# Designing a minibinder against a HicB family antitoxin from Blautia obeum

The binder covers a strand near the target's N-terminus, the loops and helix face beside it, and the C-terminal tail. The target is a HicB family antitoxin of a type II toxin-antitoxin system from Blautia obeum, possibly a single domain of it.

Target sequence: MNYCIVMKYSAKENCYIVTVPDLPGCMADGNTPNEAYENIKIVMEEYIETAHMEGRKIPEPSFGNEL

Starting minibinder, 89 residues: SNDDNELLLILPDGEVKIARLVVVKEDDDVTLYVFQDEDGGFYIIKAPAGEDMDKGNPTKELSKDRAIEILRKYFGDDSEDAVEEIRRQ

Predicted complex (target, then binder):
């Protein structure tokens, strides 16, 4: 998997929230870090498949960018 | 811990880092979110002003000096409060 994954705990939602910065709108949650991680892997696959089926370009991974 | 200022970073090679927010610095144009992992390494996420950190990607692991250099690049003399916070780490 080429994309950086960012996970944080949301006290408001009382769960772990995972986002993929390079894939806008690609997110998942879970009651534990492992659950949230497994969920985001599924969401990422669906996100990419849907983009391809709709003919949309997806961003290349940009993790490790120098500022 | 479940601190809202804490991140888990899963890097492309599968390495996992737990990082805590050290400082947020912004102007009218950009916001920099600076994190430090348990080994002392730094990470910066750049986002447009007013946007959450999910609008940017973390850098590779940075030394303290490099993180300071980046803050000075984007904020010039206005960076010094954030620089002082980083030096305390």
């Amino acid at each position: 998997m080429n994309y950086c994954i960012v996970m944080k705990y949301s006290a408001k939602e009382n769960c772990y929230i995972v986002t993929v910065p390079d894939l806008p709108g690609c997110m998942a949650d879970g009651n534990t870090p492992n659950e949230a991680y497994e969920n985001i892997k599924i969401v990422m696959e669906e996100y990419i498949e849907t983009a391809h089926m709709e003919g949309r370009k997806i961003p290349e991974p940009s993790f490790g960018n120098e500022l | 811990s479940n601190d809202d200022n804490e991140l888990l970073l899963i890097l492309p090679d599968g390495e996992v880092k737990i990082a805590r927010l050290v400082v947020v610095k912004e102007d009218d144009d950009v916001t920099l979110y600076v994190f430090q992992d348990e080994d002392g390494g730094f990470y910066i996420i750049k986002a447009p002003a007013g946007e959450d950190m999910d609008k940017g990607n973390p850098t590779k692991e940075l030394s303290k000096d490099r993180a300071i250099e980046i803050l000075r690049k984007y904020f010039g003399d206005d960076s010094e409060d954030a620089v002082e916070e980083i030096r305390r780490q």

At the start, the binder's first strand pairs with the target strand through backbone hydrogen bonds from binder L8 and I10 to target M7 and I5. A binder loop containing N57 lies against target P21, D22 and S62, while the binder's fourth strand and first helix gather around target L67.

All structures and effects described here come from computation, not from experiment. Each variant is built on and compared with the current lead, the best design up to that point.

## Variant 1: L7I+K73Y

If the binder undergoes L7I+K73Y, the complex is predicted to form about as readily, and the starting design remains the current lead. Binder L7 rests on target V6, whereas isoleucine only grazes V6, M7 and K8. Tyrosine gives up binder K73's contact with target L67. The contacts do not explain why these losses are tolerated.

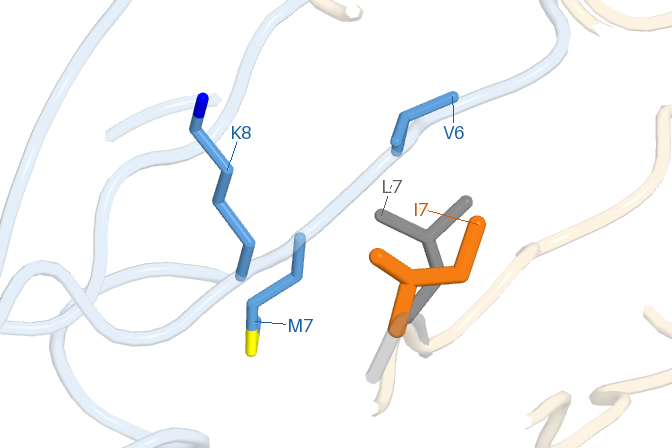
L7I beside target V6, M7 and K8, with the old side chain gray, the new one orange and target residues blue. Throughout, dashed lines are the polar contacts of just the one model drawn; only those that persist from model to model count as bonds in the text.

## Variant 2: N2P

N2P likely leaves complex formation unaffected and is not kept. Asparagine and proline both lie against target Y9, which suggests that this loop contact does not need an amide.

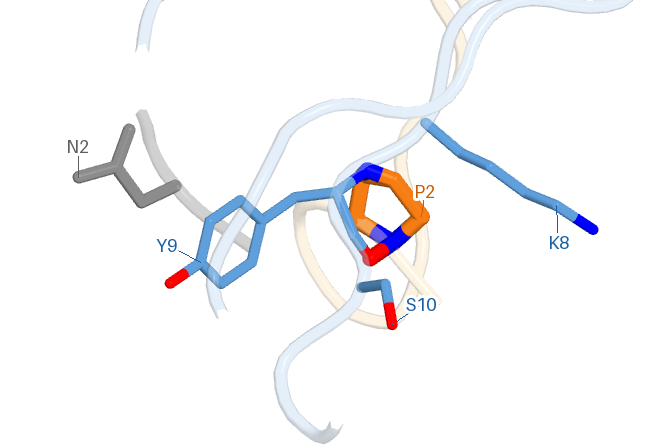
N2P near target K8, Y9 and S10, with the old binder overlaid on the new pose.

## Variant 3: I10T

Given I10T, the model would expect diminished binding, so isoleucine stays. Binder I10 nestles against target I5 and Y37, but threonine only skims them. The backbone bonds to target I5 and M7 both disappear, although binder M53 picks up target V6. A smaller, polar side chain probably fills this hydrophobic patch too poorly to hold the strands together.

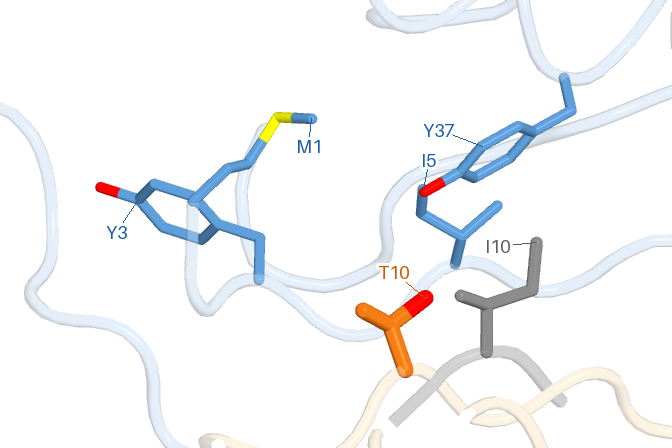
I10T with target M1, Y3, I5 and Y37.

## Variant 4: D54L

With D54L, the complex is predicted to form more readily, and this variant becomes the current lead. The loop aspartate hardly reaches target T19, whereas leucine settles across target V6, K8, I17 and T19. These strand residues offer plenty of hydrocarbon, including the lysine's stem, which leucine can plausibly cover without the cost of burying a charge. Binder D4 also gains a hydrogen bond to the backbone of target A11.

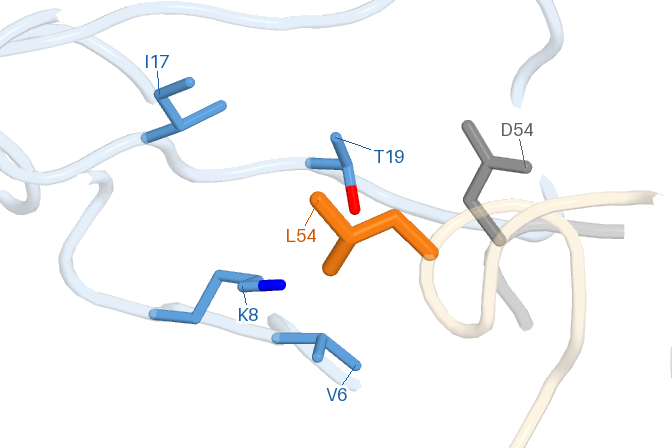
D54L with target V6, K8, I17 and T19.

## Variant 5: P58V

P58V likely disfavors complex formation and is dropped. The proline touches target V6, while valine meets target P21 instead. Binder N57 loses its own contact with P21, and binder R66 its hydrogen bond to target L67. Proline restricts the backbone, so it may hold this loop in a useful shape.

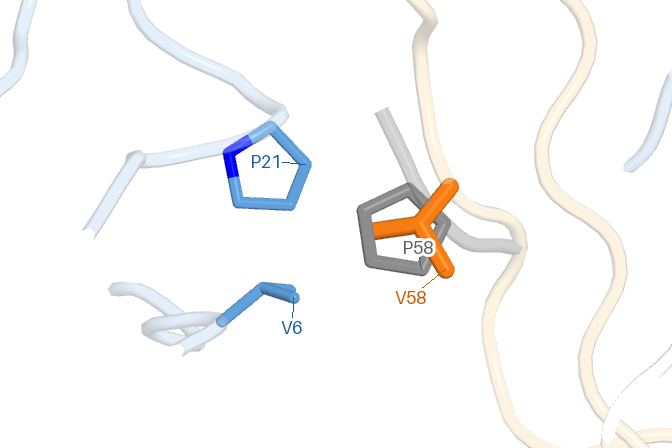
P58V near target V6 and P21, with the old binder overlaid on the new pose.

## Variant 6: K60P

Given K60P, expected binding is essentially unaltered, and the current lead stands. The lysine brushes target F63 and G64, and proline sits more closely against G64. Glycine offers little surface to bury, which may be why the closer fit brings no clear benefit.

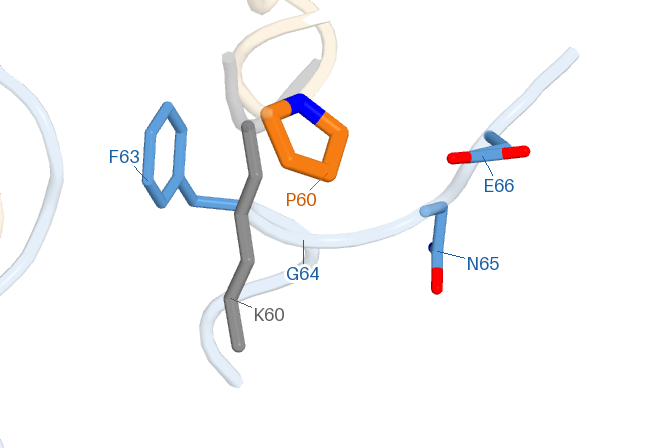
K60P with target F63, G64, N65 and E66.

## Variant 7: L54N

If the binder undergoes L54N, the complex is predicted to form less readily, so leucine stays. Asparagine hydrogen-bonds to target T19 but gives up leucine's spread over target V6, K8, I17 and T19. Binder N2 and D4 also let go of target Y9 and A11. Like aspartate, asparagine is near leucine in size, which points to nonpolar character as what matters here.

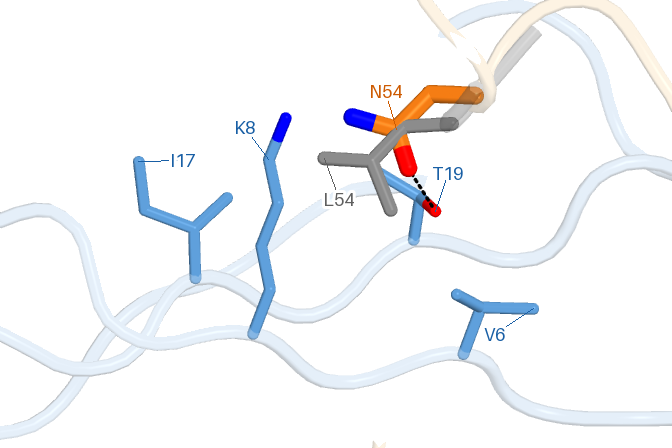
L54N with target V6, K8, I17 and T19.

## Variant 8: K73R

K73R likely makes little difference to complex formation and is not adopted. This helix position trades lysine's close contact with target L67 for a hydrogen bond from arginine to that residue's backbone, apparently an even exchange.

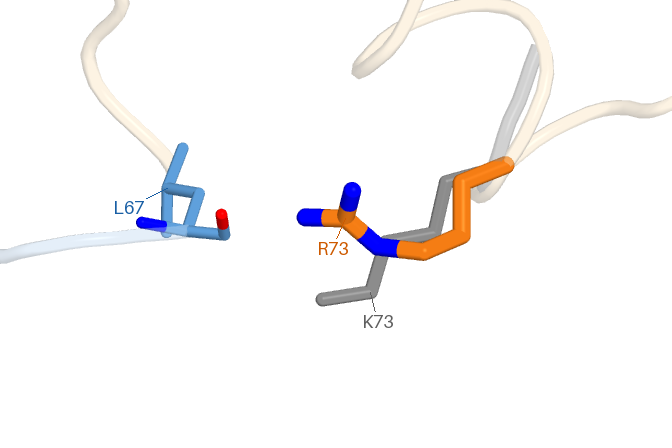
K73R near target L67, with the old binder overlaid on the new pose.

## Variant 9: L8I

Given L8I, the model would expect improved binding, and the change joins D54L in the current lead. Isoleucine keeps leucine's backbone bond and side-chain contact with target M7 and also reaches P33 in the target helix. Beta-branched residues suit strands, which may contribute. Elsewhere, binder L54 gains a backbone hydrogen bond to target T19, while binder N2, D4 and P58 lose their respective contacts with target Y9, A11 and V6.

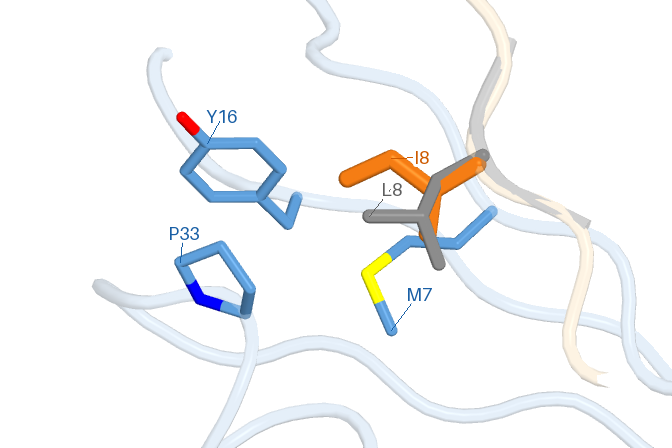
L8I with target M7, Y16 and P33.

## Variant 10: N2P

With N2P on the updated lead, the complex is predicted to form about as readily, so asparagine stays. Binder N2 now has no stable partner, and proline restores the contact with target Y9. That contact alone seems to be worth little.

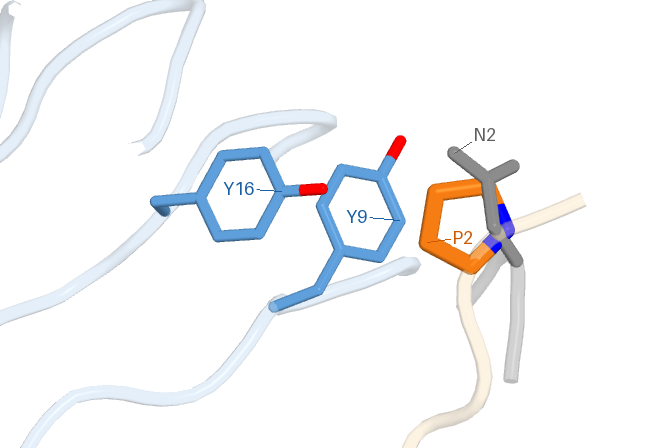
N2P with target Y9 and Y16.

## Variant 11: K60P

K60P again likely leaves complex formation unaffected and is set aside. Here the lysine lies against both target F63 and G64, and proline keeps only G64. Reaching F63 from this position appears dispensable.

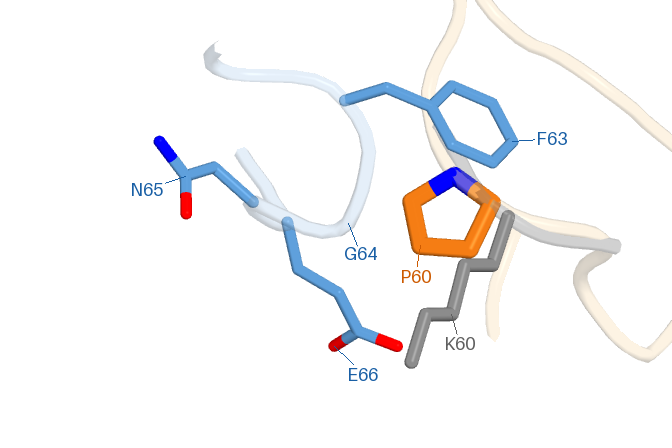
K60P beside target F63, G64, N65 and E66.

## Variant 12: S1Q+L9Y

Given S1Q+L9Y, the model would expect greatly diminished binding, and both changes are discarded. Glutamine loses serine's faint touch on target A11. Binder L9 rests on target V6, and tyrosine extends to C4 as well. Binder P12 and K73 lose contact with target C4 and L67, respectively, though binder D4 regains its bond to target A11. A bulky ring amid the paired strands may crowd P12 away, but neither change is tested alone.

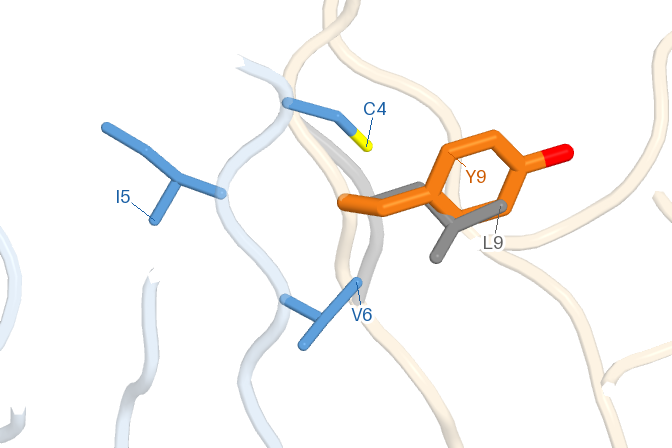
L9Y with target C4, I5 and V6.

## Variant 13: P58V

If the current lead undergoes P58V, the complex is again predicted to form less readily, so proline stays. It now sits against target C4 and F63, which valine only skims. Binder N57 loses target P21 and D22, and binder D52 loses its salt bridge to target K8, although binder L62 gains target E66. Both tests of valine disturb N57, supporting the idea that proline organizes the loop.

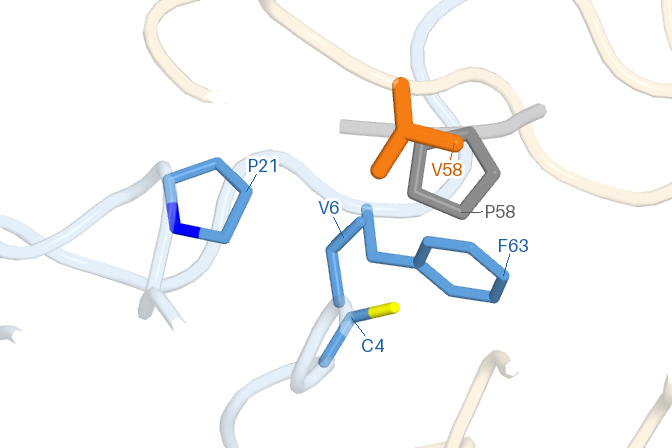
P58V with target C4, V6, P21 and F63.

## Variant 14: N2Q

N2Q likely has no real effect on complex formation and is not kept. Neither amide makes a lasting contact with the target, so the extra methylene has little to act on.

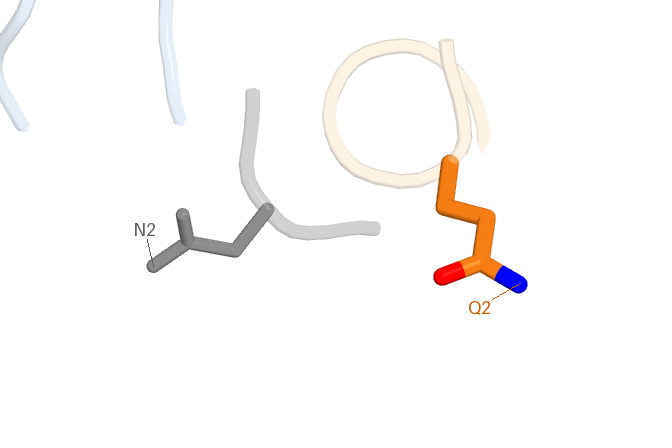
N2Q with the old binder overlaid on the new pose and no target residue near enough to draw.

## Variant 15: L7F

Given L7F, expected binding is diminished, and leucine stays. Leucine leans on target V6, whereas phenylalanine lies against target K8. Binder N2 gains contacts with target Y9 and Y16, and binder D4 with target A11, without offsetting the change. The ring may fit poorly beside the strand, though the contacts alone do not settle the cause.

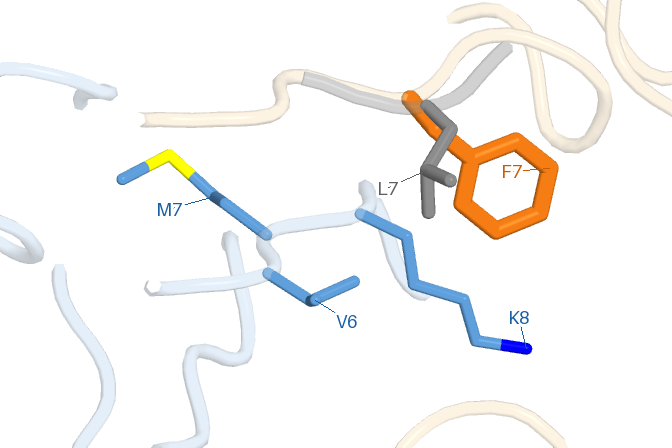
L7F with target V6, M7 and K8.

## Variant 16: E6I+K60F

With E6I+K60F, the complex is predicted to form less readily, and the pair is dropped. Binder position 6 remains at the fringe of the target strand, and phenylalanine meets target F63 and G64 just as lysine does. Binder P12 and P58 lose target C4 and F63, respectively, and binder K73 loses a hydrogen bond to target L67. These indirect losses may explain the result, but cannot be assigned to either change.

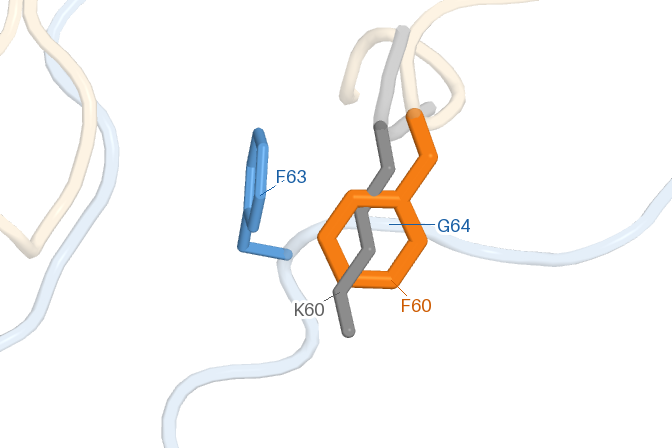
K60F with target F63 and G64.

## Variant 17: D4E+A19V

D4E+A19V likely favors complex formation, and both changes enter the current lead. Binder D4 has no stable contact beforehand, while the longer glutamate lies against target Y9 and A11 and hydrogen-bonds to the A11 backbone. Binder N2 also engages target Y9 and Y16, and binder L7 adds target K8. Position 19, in the binder's second strand, has no lasting target contact either way. Glutamate's reach is a plausible explanation, but an internal effect of valine cannot be excluded.

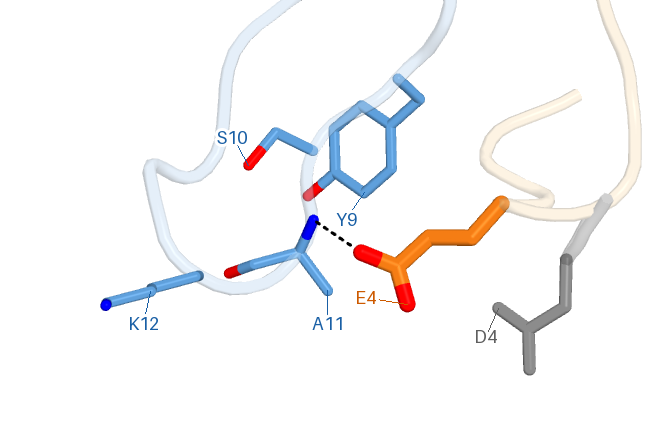
D4E with target Y9, S10, A11 and K12.

## Variant 18: K55S

Given K55S, the model would expect roughly unaltered binding, so lysine stays. Both side chains merely brush target P21. The salt bridge from binder R66 to target E66 disappears at no evident cost.

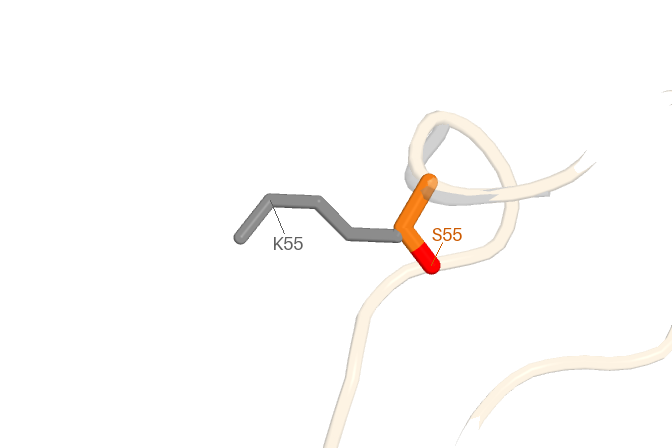
K55S, with no target residue near enough to draw.

## Variant 19: E6R+L54F

If the binder undergoes E6R+L54F, the complex is predicted to form less readily, and neither change is kept. Arginine, like glutamate, only grazes target M7 and K8. Phenylalanine retains target V6, K8 and T19 but loses leucine's contacts with M7 and I17 and its backbone bond to T19. Binder D52 and M53 release target K8, and binder N2 loses its bond to target Y16. A poorly fitting ring, a positive charge near K8, or both could be responsible.

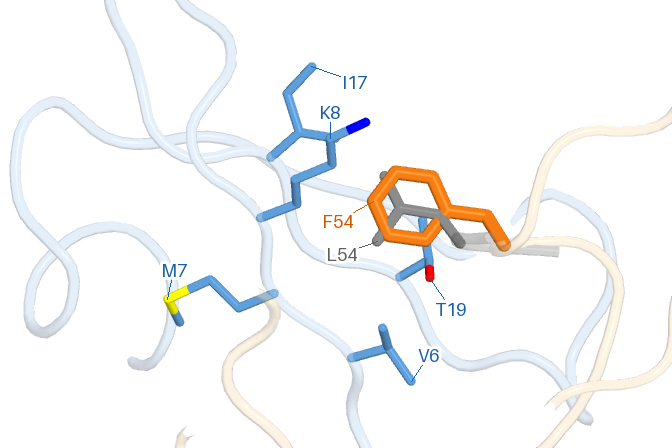
L54F with target V6, M7, K8, I17 and T19.

## The final design

The best design overall is variant 17, which carries D4E+L8I+A19V+D54L. Its predicted binding is far better than that of the starting design, and its interface is modelled with confidence.

Final sequence: SNDENELILILPDGEVKIVRLVVVKEDDDVTLYVFQDEDGGFYIIKAPAGEDMLKGNPTKELSKDRAIEILRKYFGDDSEDAVEEIRRQ

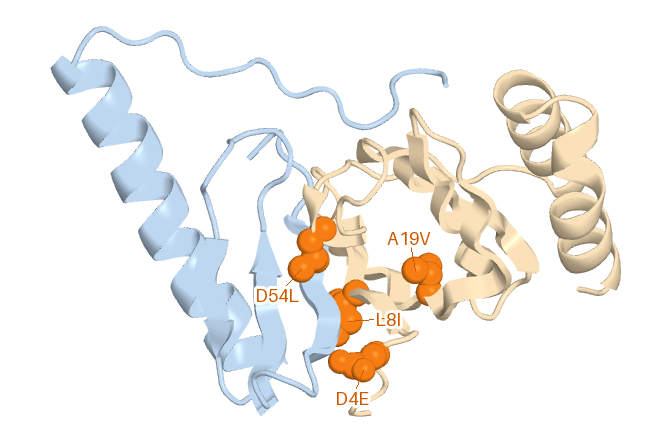
The whole final complex, with the target pale blue, the binder pale orange and side chains that differ from the start as orange spheres.

## What this target wants from a binder

The predictions favor a binder strand that pairs with target I5 and M7 and carries aliphatic side chains. Isoleucines at binder positions 8 and 10 reach target P33 and Y37, and leucines at 7 and 9 cover target V6. In the binder's loop, they favor leucine at 54 for the patch around target V6, I17 and T19, and proline at 58 beside the hydrogen-bonding N57. Glutamate at binder position 4, reaching target Y9 and A11, is favored in combination with valine at 19. Target L67 stays surrounded by binder residues including I44, I70 and Y74, whose preferences are untested.

Binder positions 2, 55, 60 and 73 tolerate the single changes tried, without predicted gain. The predictions argue against small polar residues at 10 and 54, valine at 58 and phenylalanine at 7. Aromatic rings at 9, 54 and 60 also warrant caution, though each is seen only alongside another change.